Shaping a minibinder for an Algoriphagus DUF1801 protein

A tryptophan on a loop is the landmark of this site on the DUF1801 domain-containing protein from Algoriphagus, with several lysines and arginines nearby. Every structure and outcome here is computed, and none has been confirmed by experiment.

Target: MQFNSDVTDFLDSLNHPMREEIDYLRNLFLQSGLGLSENIKWNGPNFMHEGLDRFTMKIHPSTKIQLILHRGAKVLNHPKNRLVEDPTKLMSWKSNDRAVLTFNNKAEIIAQSPELIRICSDWIKASNEHVSR

Starting binder: SREERLIREAIEAVERKGDRAGWKDVIRIIMDVARRYRIDEVLLDKIFDAVDDRFPELFRDHYFEILNELWILFARYMKEVAEEEGGESQ

Folding the sequences together gives this model.
Amino acid sequence: MQFNSDVTDFLDSLNHPMREEIDYLRNLFLQSGLGLSENIKWNGPNFMHEGLDRFTMKIHPSTKIQLILHRGAKVLNHPKNRLVEDPTKLMSWKSNDRAVLTFNNKAEIIAQSPELIRICSDWIKASNEHVSR
Amino acid sequence: SREERLIREAIEAVERKGDRAGWKDVIRIIMDVARRYRIDEVLLDKIFDAVDDRFPELFRDHYFEILNELWILFARYMKEVAEEEGGESQ
Repeated sequence: MQFNSDVTDFLDSLNHPMREEIDYLRNLFLQSGLGLSENIKWNGPNFMHEGLDRFTMKIHPSTKIQLILHRGAKVLNHPKNRLVEDPTKLMSWKSNDRAVLTFNNKAEIIAQSPELIRICSDWIKASNEHVSR
Repeated sequence: SREERLIREAIEAVERKGDRAGWKDVIRIIMDVARRYRIDEVLLDKIFDAVDDRFPELFRDHYFEILNELWILFARYMKEVAEEEGGESQ
């Protein structure tokens, strides 16, 4: 999936100083093979798997990019354990199903890209296990 | 430090609301601190994170509502501050 023009237009309007970092992450996710699509939600870039919100970029303050891993705005079940393993301790956990990764520059994103993709893949799998058919 | 004191002030303000505290109180309290002490966006974010860590029950179903509304209000506040410093009064 290539860039969604609505997301690009939103980012163009912001003139964000970390635009290169944001676009690098967008491309990383969209080329990952994880089946992600992008839109704008909650005043920032948002990524969905099969129509379900999973990853949202918090781009304020403009000195860092934070990726929020979550299961959408309303969560029906609260897991008893953290959804994914974090052996490198990249994630700041807010609950068992909400966590934050923080990137201060492009070099950090590049260096952490393989682990980031593994974390996101595991997150999608764990989150889908809680979706009722 | 100033950071620790302002975080504590925000947390104590939520605590004073007790069981009557709602997710909108978080927004109001953080913005009151922001305006009173003229904080920047970096310190605003630190206060937001600390209040999230302390009161996860208030954020559980409203995290994105709090995040989005807080930053809209802060952006408006910063625009007002910039206009005042630019001397655009008649």

The 90-residue minibinder engages the target through helix 3, which offers acidic side chains, and helix 4, which lays Phe64 and Asn68 against the target's Trp42. Each mutant is made from and compared with the incumbent, the best design so far. Mutations always refer to the binder.

How would you describe the impact of F64K/L67M on binding? Result: Negative, the prediction says. On helix 4, Phe64 covers the target's Trp42, Thr56, Ile68 and His70; lysine keeps only Trp42 and His70. Met67 adds target Ile68 to leucine's contact with Lys58. A charge probably suits this largely nonpolar patch poorly.

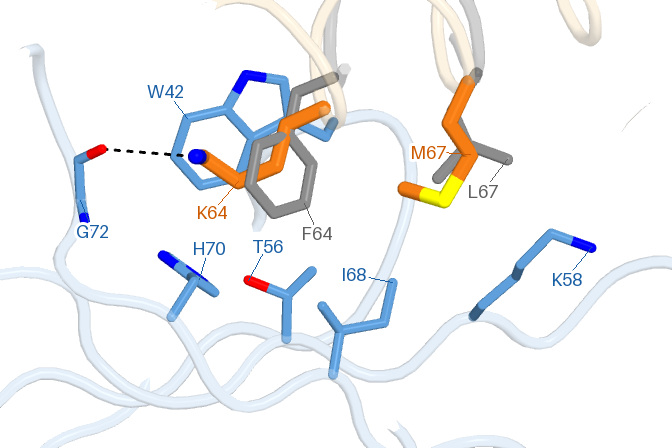
F64K/L67M near target Trp42, Lys58, Ile68 and His70, with old side chains gray, new ones orange and target residues blue. Dashes in these pictures mark polar contacts in a single prediction; some don't hold up in repeat predictions, and the text doesn't count them.

Is binding enhanced by F64L/N68G? Result: Yes, it is predicted to be, and this mutant becomes the incumbent. Leu64 keeps phenylalanine's partners except target Thr56. Gly68 gives up asparagine's packing on target Trp42, while binder Ile72 reaches target Asn43. Removing a side chain may let helix 4 settle closer.

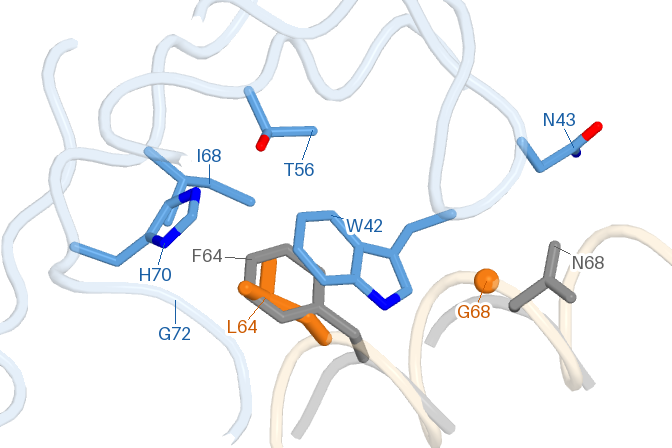
F64L/N68G near target Trp42, Asn43, Ile68 and His70.

Should I prioritize E9M/I72T? Result: No particular reason; predicted binding is unchanged. Position 9, on helix 1, has no lasting target contact either way. On helix 4, Thr72 only grazes target Asn43, so isoleucine's packing there seems dispensable.

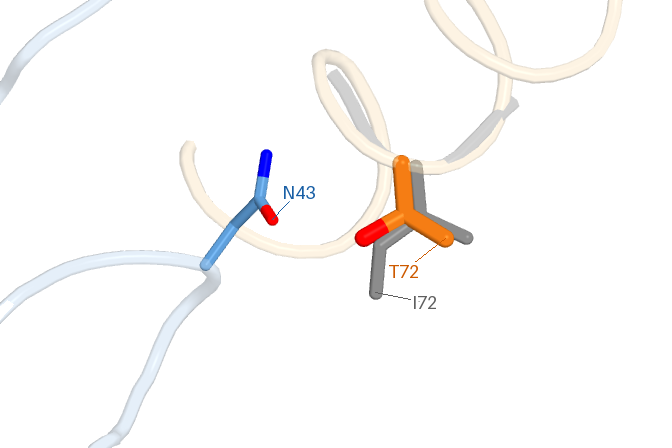
I72T beside target Asn43.

Can you tell me if D45F/I72G compromises binding? Result: No, modelled binding is intact. On helix 3, Asp45 forms salt bridges with the target's Lys58 and Lys64. Phenylalanine instead packs on target Lys58, His60 and Pro61, perhaps compensating. Gly72 scarcely meets target Asn43, but binder Gly68 gains a backbone hydrogen bond to it. The incumbent stays.

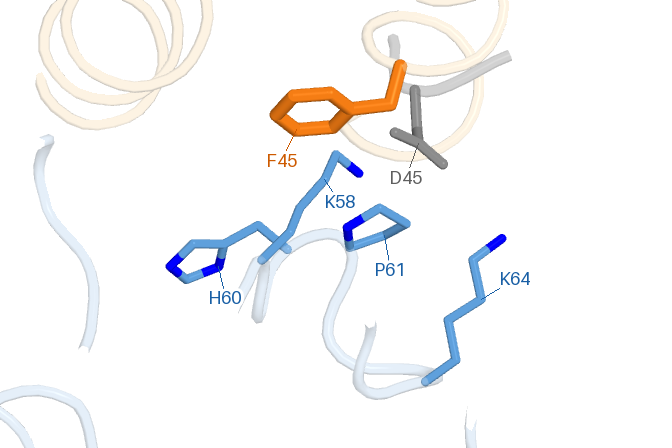
D45F among target Lys58, His60, Pro61 and Lys64.

Does D45L/W71F improve binding? Result: No, it makes predicted binding far worse. No reliable bound arrangement emerges, so new contacts are unknown. The mutant removes Asp45's charge and shrinks helix 4's Trp71, which rests on the target's His60 and Pro61. Weakening both supports of that loop may be too much.

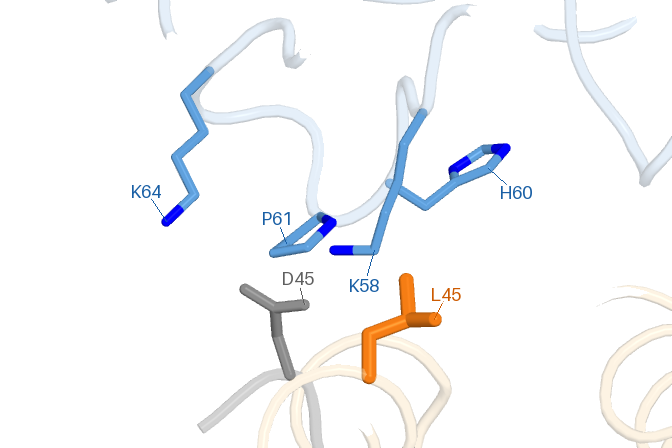
D45L with target Lys58, His60, Pro61 and Lys64.

What impact does L64T/L67F have on binding? Result: Negative, according to the model. Thr64 trades the target's Ile68 for Thr56, while Phe67 picks up that isoleucine and keeps target Lys58. Contacts remain plentiful, but a small polar residue may cover the tryptophan patch less well than leucine.

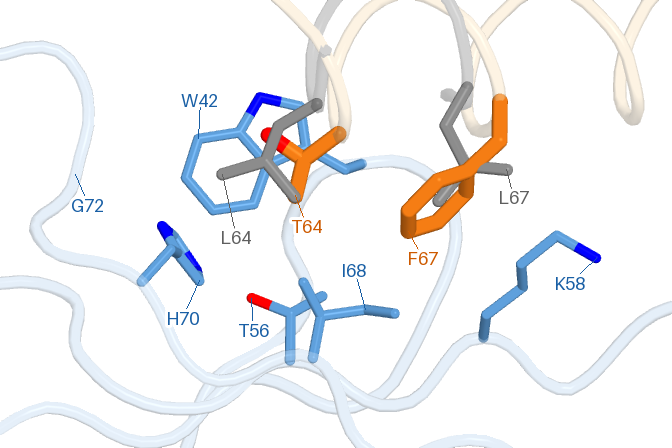
L64T/L67F near target Trp42, Thr56, Lys58 and Ile68.

Is binding enhanced by D45T/E65D? Result: No, it is predicted to be greatly diminished. Thr45 loses both salt bridges and hardly reaches the target, and binder Glu41 loses its hydrogen bonds to target Ser62. On helix 4, Asp65 hydrogen-bonds to target Trp42, which glutamate only brushed. Threonine apparently offers neither aspartate's charge nor phenylalanine's broad surface.

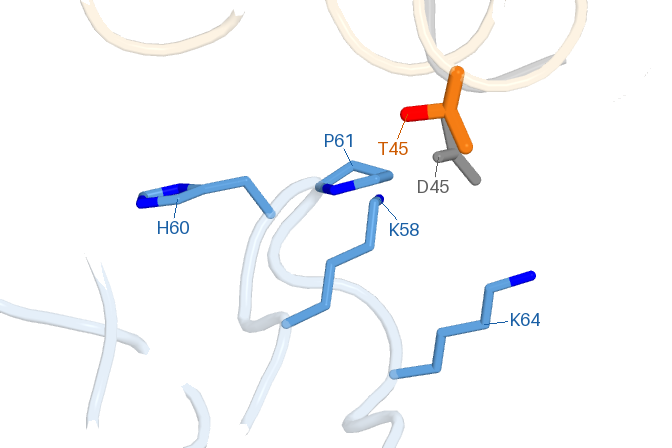
D45T facing target Lys58, His60, Pro61 and Lys64.

Should I prioritize D53E/E65D? Result: There is little reason to; computed binding stays level. On helix 3, Glu53 drops aspartate's salt bridge to target Lys94, and Asp65 again bonds to target Trp42. E65D is tolerated here, which points toward D45T as the previous mutant's problem.

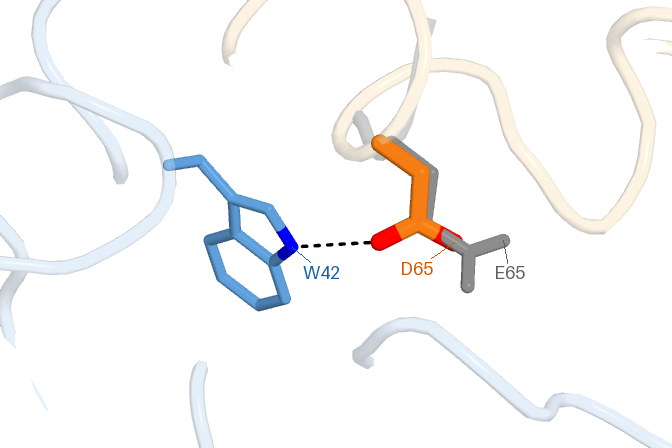
E65D beside target Trp42.

Does D45R/Y63K compromise binding? Result: Yes, severely, in the prediction. The complex cannot be placed with confidence. Arginine would bring positive charge to the target's Lys58 and Lys64, and lysine replaces helix 4's Tyr63, which lies on target Ile68 and Arg98. Repulsion is plausible at both positions.

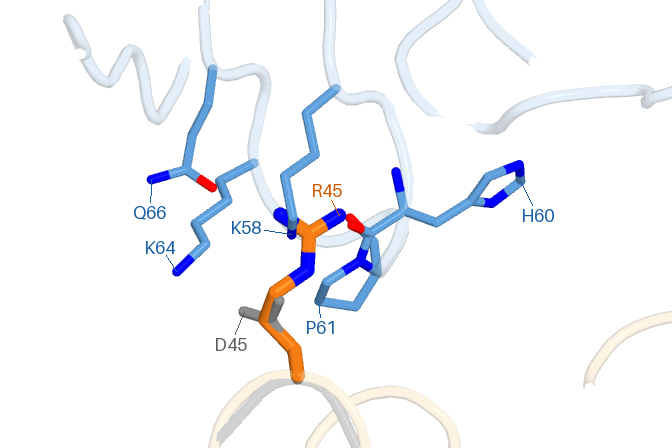
D45R laid onto the earlier design's pose, near target Lys58 and Lys64.

Does D45E/L64Q improve binding? Result: No, it makes modelled binding worse. Glu45 preserves both salt bridges, and Gln64 keeps leucine's partners while hydrogen-bonding to target Arg98. However, links from binder Glu41, Asp53 and Tyr63 are lost. The longer acid may displace helix 3, or the polar amide may suit the patch poorly.

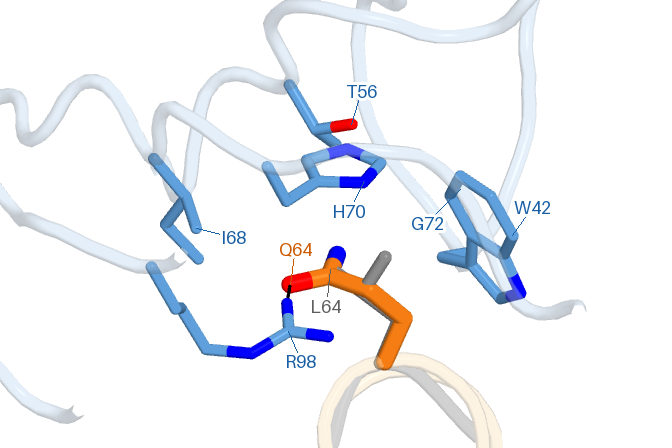
L64Q among target Trp42, Ile68, His70 and Arg98.

How would you describe the impact of L64F/I72F on binding? Result: Negligible, most likely, as modelled. Phe64 regains target Thr56, while Phe72 only skims target Asn43. Either hydrophobic residue seems to serve at 64, hinting that N68G drove the earlier gain.

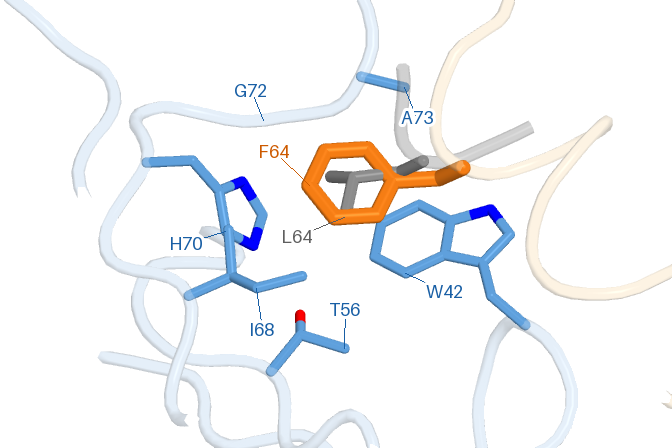
L64F among target Trp42, Thr56, Ile68 and His70.

Is binding enhanced by D53Q/G68I? Result: No, it is expected to fall sharply. Gln53 loses the bridge to target Lys94, a loss tolerated earlier. Isoleucine at binder position 68 presses on target Trp42 and the binder shifts, separating its Glu41 from target Ser62. Bulk where glycine left room is the likelier cause.

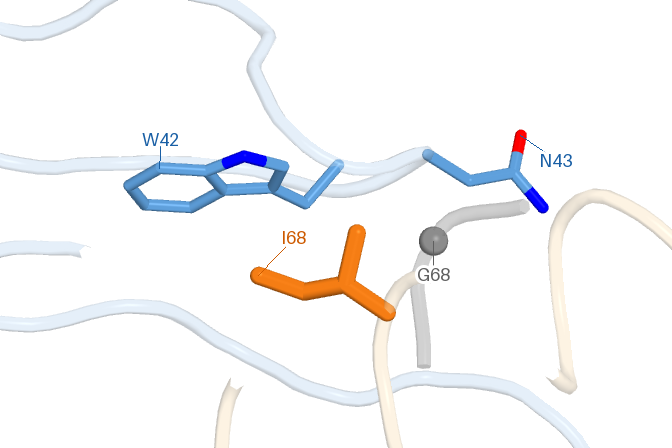
G68I beside target Trp42 and Asn43.

Should I prioritize E41D/L67D? Result: Not especially; predicted binding is about the same. On helix 3, the shorter Asp41 still packs on target Pro61 but loses the hydrogen bonds to Ser62. Asp67 adds a salt bridge to leucine's contact with target Lys58, possibly offsetting that loss.

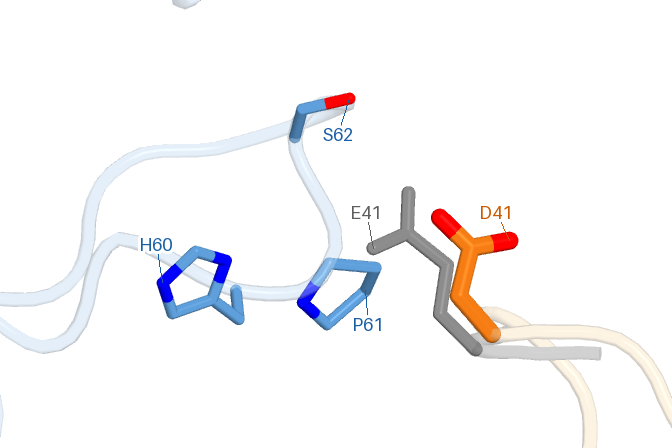
E41D near target His60, Pro61 and Ser62.

Can you tell me if D61Y/E65I compromises binding? Result: It doesn't; it strengthens predicted binding, and this mutant becomes the incumbent. Before and after, these helix 4 positions only graze the target, 61 at Ala73 and 65 at Trp42. Elsewhere, binder Phe48 gains packing on target Lys58, and binder Arg60 bridges to target Asp97, though it also nears the like-charged Arg71. The benefit seems indirect, and neither mutation can be credited alone.

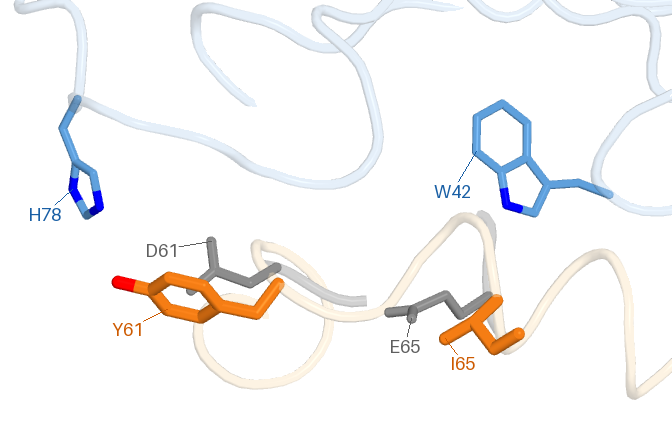
D61Y/E65I with target Trp42 and His78.

Does E41V/F48Y improve binding? Result: No, computed binding is far worse. Val41 keeps target Pro61 but cannot hydrogen-bond to Ser62 through its side chain, and helix 3's Tyr48 loses phenylalanine's contact with target Lys58. Asp41 lost those bonds without net harm, so the missing acid or the change at 48 may matter more.

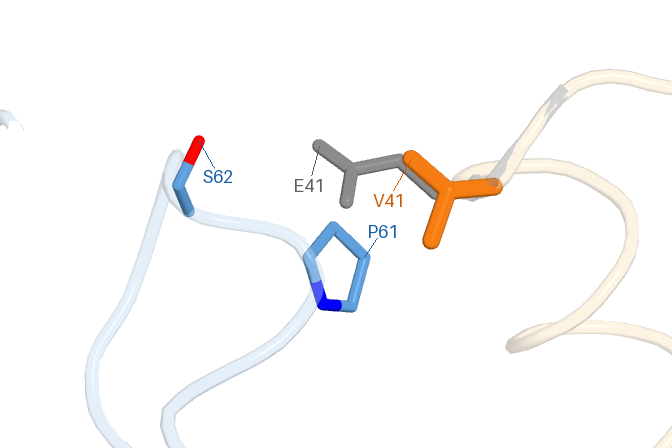
E41V beside target Pro61 and Ser62.

What impact does D52E/G68N have on binding? Result: Negative, by prediction. On helix 3, Glu52 keeps aspartate's bridge to target Arg98 and adds packing on Lys94. Asn68 packs on target Trp42 and bonds to the Asn43 backbone, yet binder Phe48 and Leu64 lose contacts. A side chain at 68 may again hold the helix away.

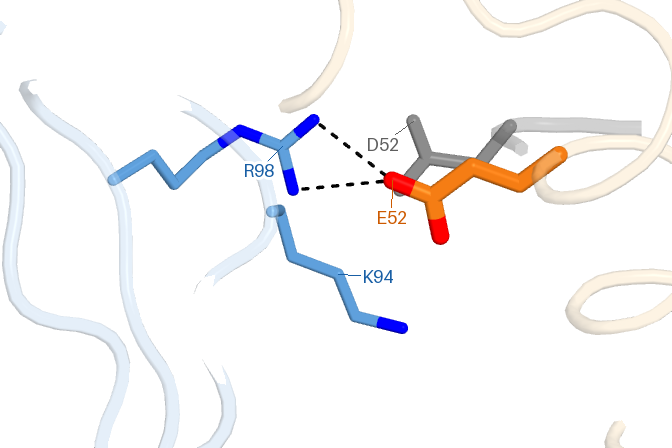
D52E with target Lys94 and Arg98.

Is binding enhanced by L64S/I65M? Result: No, it is predicted to drop steeply. In the incumbent, Leu64 spans the target's Trp42, His70, Gly72 and Ala73; serine retains only Trp42. Met65, like isoleucine, makes only glancing contact. Lost hydrophobic coverage is the probable explanation.

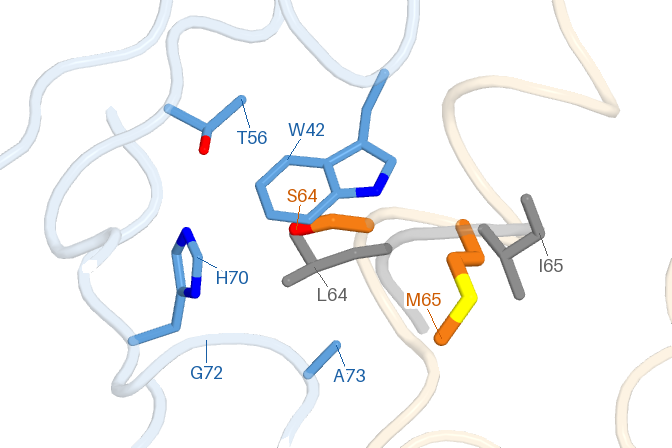
L64S/I65M near target Trp42, His70, Gly72 and Ala73.

The best design overall carries D61Y/F64L/E65I/N68G. It is predicted to bind far better than the start, with a confidently modelled interface.

Final binder: SREERLIREAIEAVERKGDRAGWKDVIRIIMDVARRYRIDEVLLDKIFDAVDDRFPELFRYHYLIILGELWILFARYMKEVAEEEGGESQ

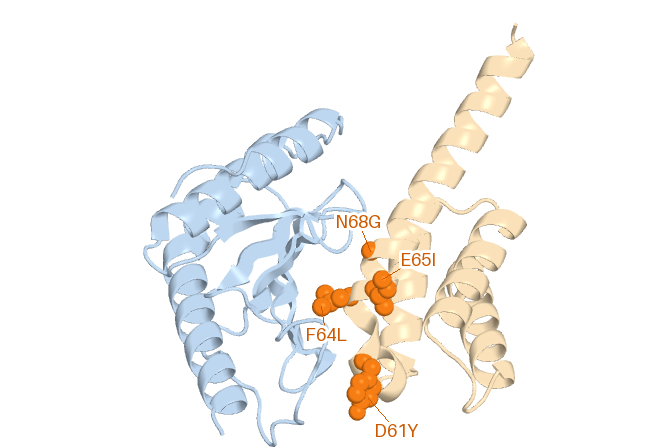
The final complex, with the target pale blue, the binder pale orange and side chains that differ from the start as orange spheres.

The predictions favor leucine or phenylalanine at binder position 64 and glycine at 68, both beside the target's Trp42, with Tyr61 and Ile65 together at the rim. They favor Asp45 facing the target's Lys58 and Lys64, although phenylalanine is tolerated in one pairing. The best design also keeps binder Glu41 and Trp71 at the target's Pro61 loop, Phe48 on target Lys58, Asp52 and Tyr63 at target Arg98, and Arg60 by target His78 and Asp97. Binder positions 53 and 72 look permissive, and 67 accepts an acid.

The predictions disfavor polar residues at binder position 64, added bulk at 68, and leucine, threonine or arginine at 45, as well as the E41V/F48Y pair. Because every mutant carries two mutations, these preferences for single positions remain inferences.